# Side-chain substitutions in a minibinder against an Actinomycetes thioesterase

The target thioesterase: MTIDEVSSVSLRVMPTDLDVYNHMNNGVFLTLMDLGRYDQGLRTGIWQIWNKKGWYPIVVNSTISYRKSLEPWQKFDLETKVVGWDDIAVYIEQRFVRNGEIYAKAIMRGRFLKRSWGTLTPQEVMDGSGGWPGDRPELPKWIARWAKDTALPKGKEPAPSTWD

The 73-residue starting minibinder: GKFVPADIPSNDGPDSIYVRKDSDDILVFAYVFKQDDGTVKVNLIRMNVKTHEAVMVTRIFKNEKEAQAFLDS

Computed backbone of the complex, before any changes:
């Protein structure tokens, strides 16, 4: 598949032997979304390219909306799509879908690092990965606003914890 | 196969991630979370990379030693 396509993983979550509270809690959704992005990288072949170059992504911000609960044993699809990028980060939308209906939806903001040292822009990554098929997608305006409005100071800058 | 460390970024912040190759088509992922009470939670995912189908189960181990014994088995 190409990097501009929607990838899908068919999933279900089994109950635990210990009857653990929150089988479909926020942590389960986060683990499954990591899997969905990993599967996309396998299907597109980008992990092989990035491993050879010493490149790896990190998720620096996300927003998740939960609409309906997924119960143990229910089958659902986890869909993953690159929806755009700016000069700094790539944006990936992921959806938990059952019977054609969205149960949860997330936007992931990712950045690229080099194992040797430093960061990469999304354009540098695209150029080194064979490019984006067709025209660059237009990043939805609400995602650009969300990224700006939720930004935190970089790790070397002060970020004091204060409350009014 | 055998669980080996995996270099997979995660939002959930596991302490470690492992992958085991069971066949050409089957990968098993283990997302390991050390809990405040000393137990270890492991999210195990068995994925068929050809059909793109997966099943997840959560296991809870009494301590790090028992979780490591599971990963080493």

In the starting model, binder strand 4 paired with the target backbone at S10, R12 and M14. Strands 2 and 3 covered a helical target surface including T31, D34, L35, Y38 and D39, while a binder loop reached target P57, V59 and R115. All structures and binding effects here came from prediction, not laboratory measurement.

Each candidate was compared with the baseline, meaning the best design up to that point.

## D to T at position 12

Binder D12, in the loop, only grazed target L30. Once threonine was introduced, the predicted interaction persisted essentially unaltered, so D12 stayed. Threonine rested against target D34, but removing the charge was apparently not enough to help.

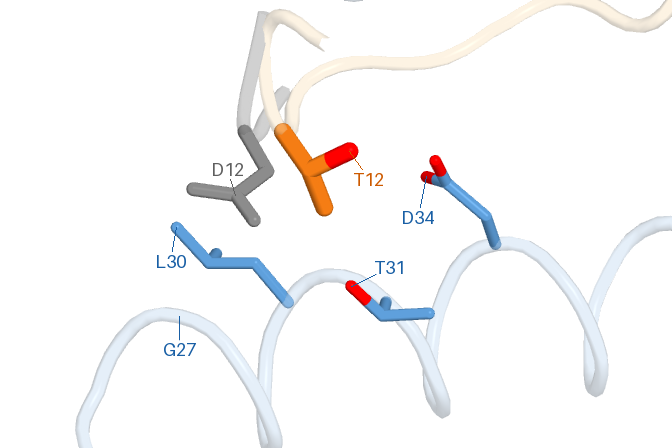
D to T at position 12, with the old side chain gray, the new one orange, and target G27, L30, T31 and D34 blue. The close-ups each come from a single predicted structure, whose polar contacts are dashed; the text follows the consensus of the predictions, so the two can differ.

## H to R at position 52

Binder H52, on strand 4, paired with the backbone of target S10 and lay against D39 and R43, hydrogen-bonding to both. The modelled interface with arginine was plausibly less stable. Arginine kept the pairing and formed a salt bridge with target D39, but repulsion from nearby R43 probably outweighed it.

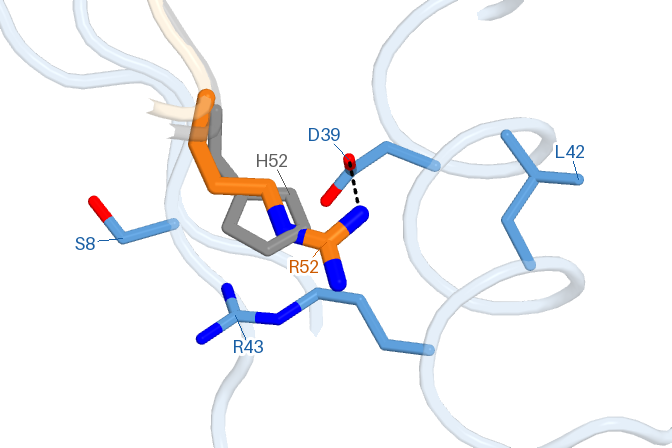
H to R at position 52, with target S8, D39, L42 and R43.

## N to D at position 11

Binder N11, in the loop, leaned on target V59. With aspartate, the complex was predicted to form about as readily, and the baseline stood. Aspartate only brushed target I58 and V59, suggesting that the original contact contributed little.

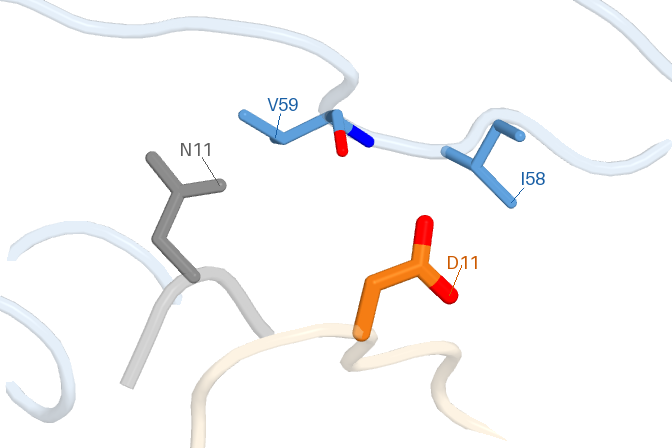
N to D at position 11 near target I58 and V59, with the old binder overlaid on the new pose.

## V to A at position 55

Binder V55, on strand 4, lay against target R12 and M14. The alanine variant offered no predicted gain or loss and was not kept. Both contacts became faint, so this side chain seemed to matter little.

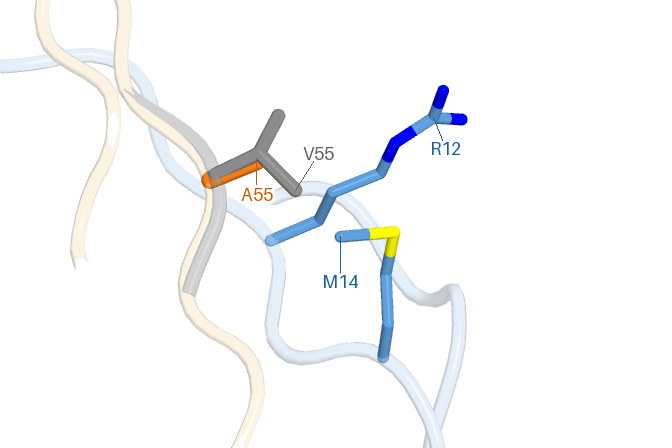
V to A at position 55, with target R12 and M14.

## H to W at position 52

This substitution replaced the binder histidine that hydrogen-bonded to target D39 and R43. It was computed to be unfavorable for binding. Tryptophan kept the backbone pairing and touched target D39, L42 and R43, but that packing probably could not repay the lost hydrogen bonds.

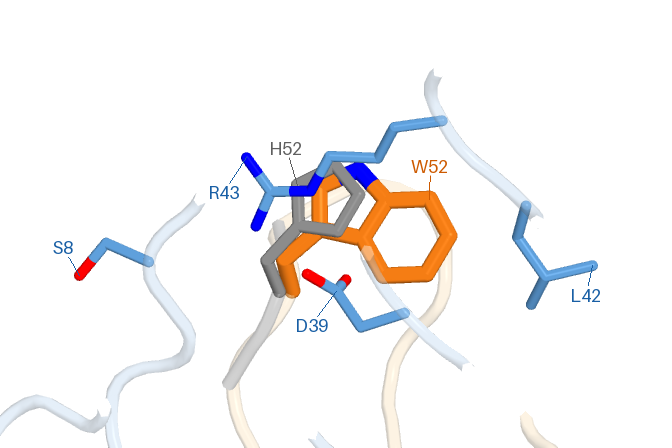
H to W at position 52, with target S8, D39, L42 and R43.

## M to V at position 47

Binder M47 extended from strand 3 to target L35 and D39. Once valine was introduced, the predicted interaction weakened. Valine made no consistent target contact, and binder I45 also lost target L35. The shorter, branched side chain likely lacked the reach.

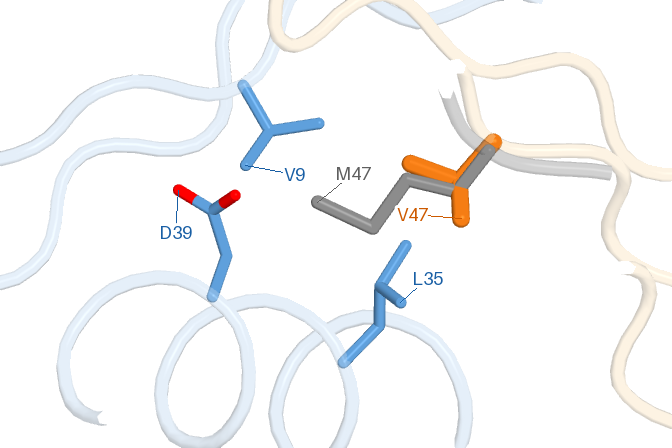
M to V at position 47, with target V9, L35 and D39.

## A to P at position 54

Binder A54, on strand 4, made backbone hydrogen bonds with target S10 and R12 and touched L11. With proline, the modelled interface was plausibly far less stable. No reliable pose emerged, so there were no new contacts to interpret. Proline lacks a backbone NH and probably disrupted the strand pairing.

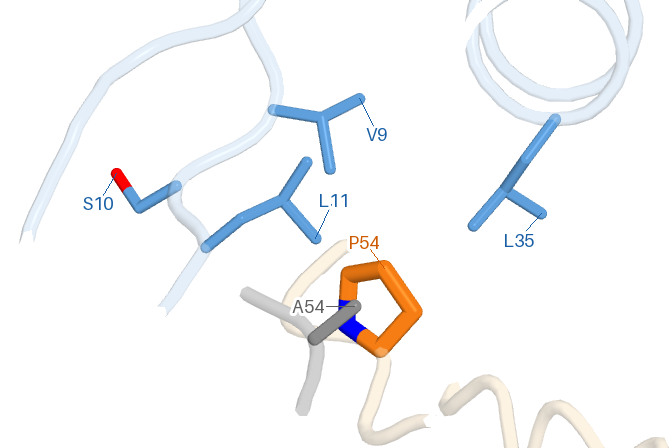
A to P at position 54, with target V9, S10, L11 and L35.

## I to E at position 45

Binder I45, on strand 3, sat against target T31 and L35. With glutamate, the complex was expected to form much less readily. The binder adopted a different pose, with E45 against the similarly charged target D39. Placing a carboxylate on a largely nonpolar patch likely made the original pose too costly.

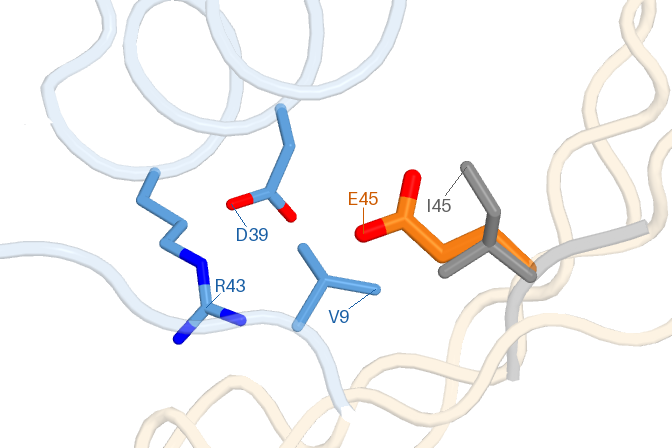
I to E at position 45 near target V9, D39 and R43, with the old binder overlaid on the new pose.

## D to V at position 12

Binder D12 had only its glancing contact with target L30. The valine variant was a keeper, predicted to bind better, and became the baseline. Valine met target V59. Since threonine had brought no gain, nonpolar character probably mattered beyond the loss of charge.

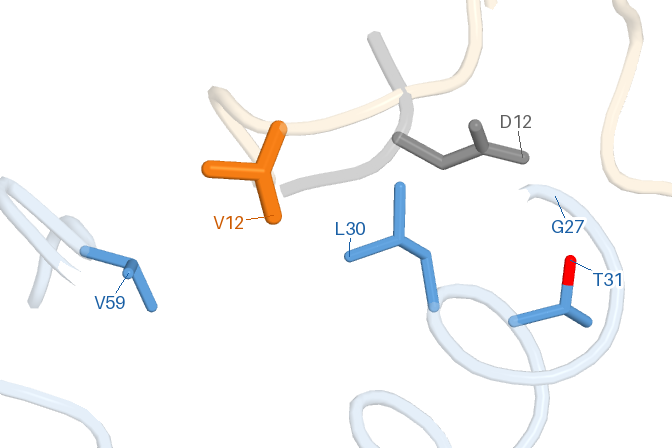
D to V at position 12, with target G27, L30, T31 and V59.

## N to H at position 43

Binder N43, on strand 3, touched and hydrogen-bonded to target T31. Histidine was neutral for predicted binding and was not adopted. It still touched T31, without the hydrogen bond, while binder V12, F33 and I45 lost contact with target V59, G27 and T31, respectively. The contacts did not explain why these losses were tolerated.

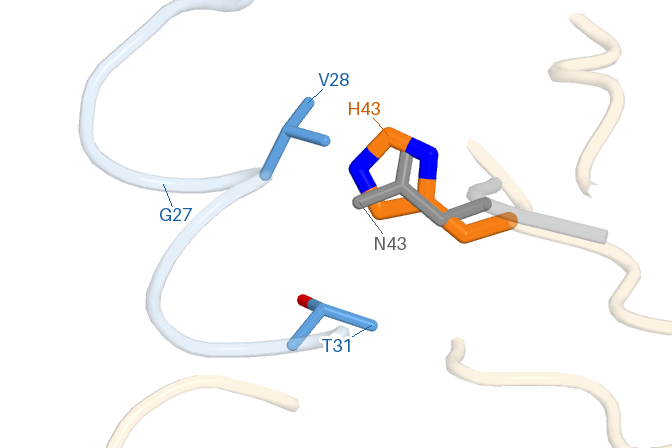
N to H at position 43, with target G27, V28 and T31.

## Y to N at position 31

Binder Y31, on strand 2, covered target T31 and D34 and hydrogen-bonded to the latter. Once asparagine was introduced, the computed interaction weakened. Asparagine only skimmed target T31, and the binder loop lost contacts with target Y56 and V59 while gaining L30. Losing the broad aromatic surface was the likely cost.

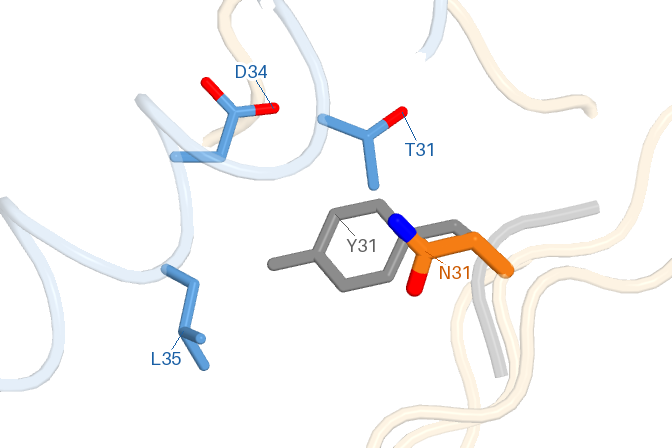
Y to N at position 31, with target T31, D34 and L35.

## E to R at position 53

Binder E53, on strand 4, made only marginal contact with target S10. The predicted interface with arginine was plausibly less stable. Arginine's contact was just as marginal, offering no local explanation. Farther away, the binder loop exchanged contacts with target Y56 and V59 for G27, D34 and M108.

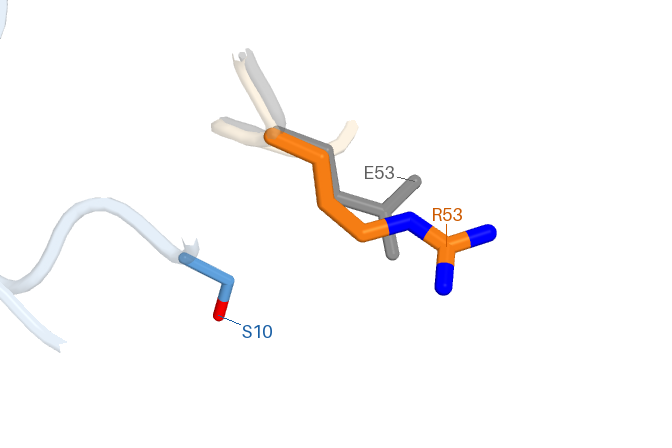
E to R at position 53, with target S10.

## H to R at position 52, with V12 present

In this baseline, binder H52 still hydrogen-bonded to target S10, D39 and R43. With arginine, the complex was predicted to form far less readily. Arginine again formed a salt bridge with target D39 close to R43, and added a hydrogen bond to the S8 backbone. The binder loop traded target Y56 and V59 for L30 and D34, which may have compounded the likely charge repulsion.

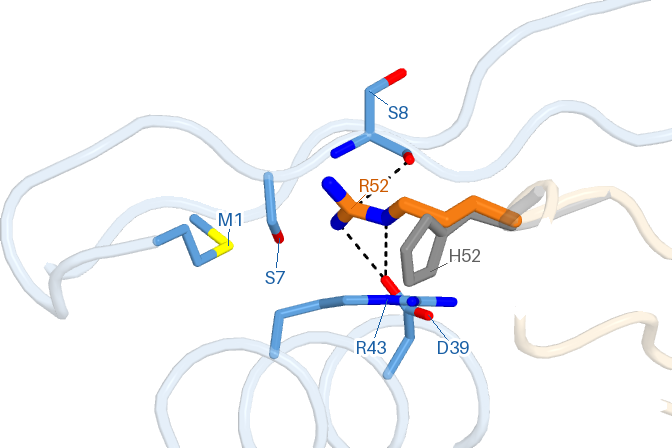
H to R at position 52, with target M1, S7, S8, D39 and R43.

## M to S at position 47

Binder M47 spanned target L35 and D39. The serine variant was one to drop, with worse predicted binding. Serine scarcely reached target L35, and binder F33 lost target G27. As with valine, the side chain was probably too short.

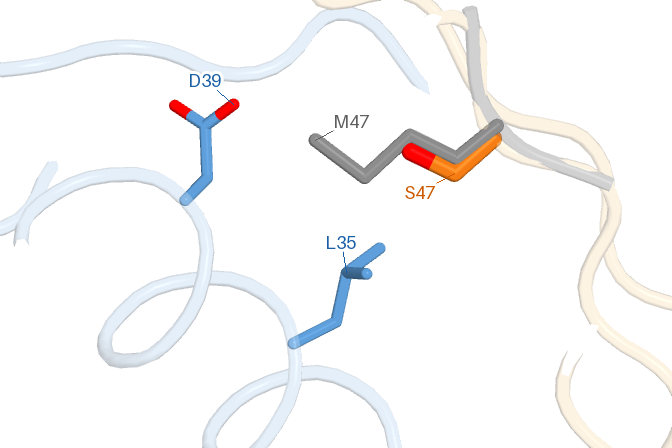
M to S at position 47, with target L35 and D39.

## M to R at position 47

Here a long, charged side chain replaced the binder methionine lying against target L35 and D39. The substitution was strongly unfavorable for predicted binding. Arginine gained a salt bridge with target D39 but lost L35 and approached the positive R43, and the binder loop's contacts shifted too. Length apparently needed to come with nonpolar character.

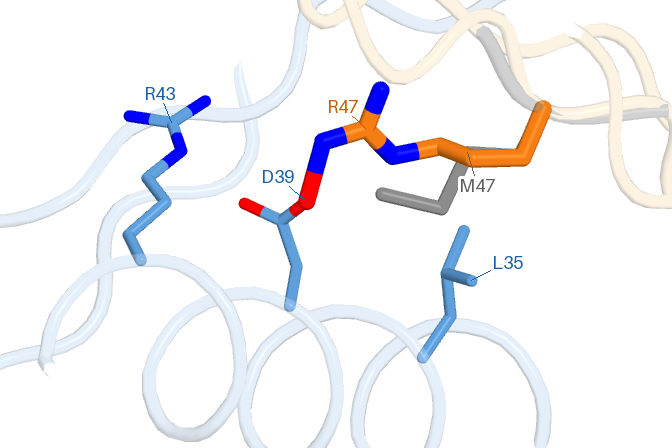
M to R at position 47, with target L35, D39 and R43.

## Y to W at position 31

Binder Y31 lay over target T31 and D34, with a hydrogen bond to D34. Once tryptophan was introduced, the predicted interaction strengthened, and W31 joined V12 in the baseline. Tryptophan preserved those contacts and also reached target L35, so the larger ring plausibly covered the helix better. Meanwhile, the binder loop left target Y56 and V59 and engaged G27, L30 and S62.

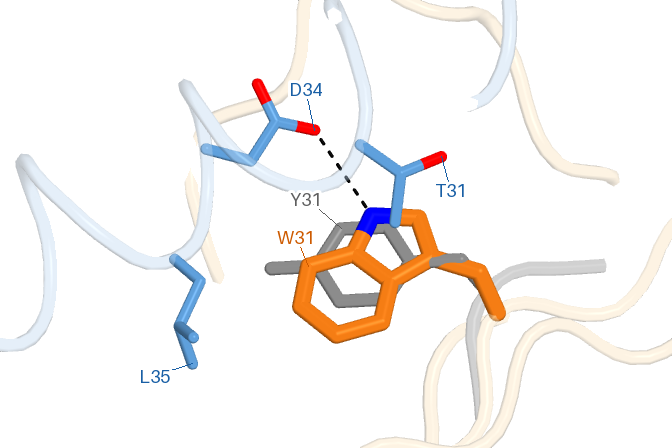
Y to W at position 31, with target T31, D34 and L35.

## V to A at position 12

Binder V12 now rested on target G27 and L30. The modelled interface with alanine was plausibly more stable, and A12 was carried forward. Alanine retained target L30, and its backbone hydrogen-bonded to D34. Binder N43 and M47 gained packing with target T31 and V9, respectively, although binder N11 lost its bond to target S62. With W31 present, a smaller nonpolar residue may have let the loop settle closer.

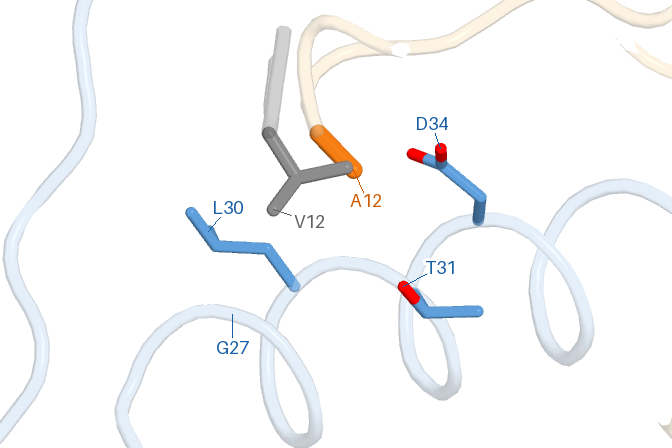
V to A at position 12, with target G27, L30, T31 and D34.

## F to D at position 33

Binder F33, on strand 2, only lightly touched target T31. Aspartate was computed to be highly unfavorable for binding. It had no lasting target contact, binder A12 lost target L30 and D34, and binder W31 lost its hydrogen bond to D34. New contacts elsewhere did not compensate. The phenylalanine may have been supporting its neighbors at the interface.

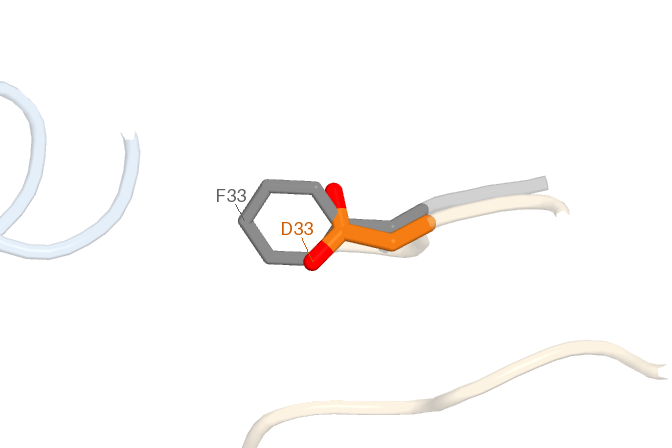
F to D at position 33, with the old binder overlaid on the new pose.

## The resulting design

The best candidate combined D to A at position 12 with Y to W at position 31. It was predicted to bind far better than the start, and its interface was modelled with confidence.

Its sequence: GKFVPADIPSNAGPDSIYVRKDSDDILVFAWVFKQDDGTVKVNLIRMNVKTHEAVMVTRIFKNEKEAQAFLDS

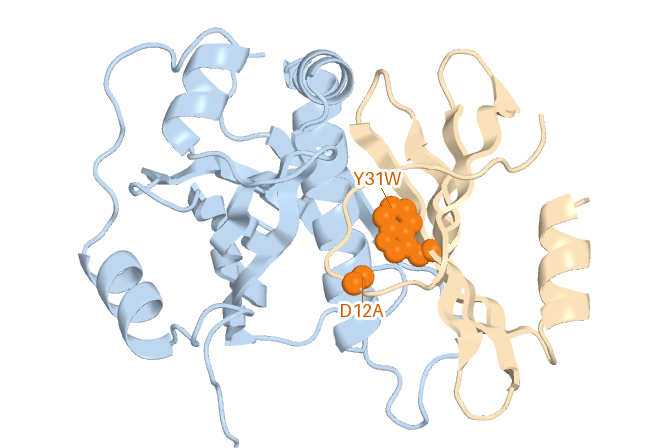
The final complex, with the target pale blue, the binder pale orange, and the substituted binder side chains A12 and W31 as orange spheres.

## What this target wants from a binder

The predictions favored backbone pairing from binder positions 52, 54 and 56 to target S10, R12 and M14. Histidine suited position 52, where it could hydrogen-bond to both target D39 and R43.

Over the target helix, they favored a large aromatic at binder position 31, nonpolar isoleucine at 45 and long, nonpolar methionine at 47. Phenylalanine at 33 was worth keeping despite little direct contact, and the loop did best with a small nonpolar residue at 12. Binder positions 11, 43 and 55 tolerated the substitutions tried. Other contacts, including binder D7 with target R115 and binder F29 with target L35 and Y38, went untested.

On the binder, the predictions argued against proline at 54, acidic residues at 33 or 45, short side chains at 31 or 47, tryptophan at 52 and arginine at 53. They also disfavored arginine at 47 or 52, where a salt bridge to target D39 came with a positive charge beside target R43.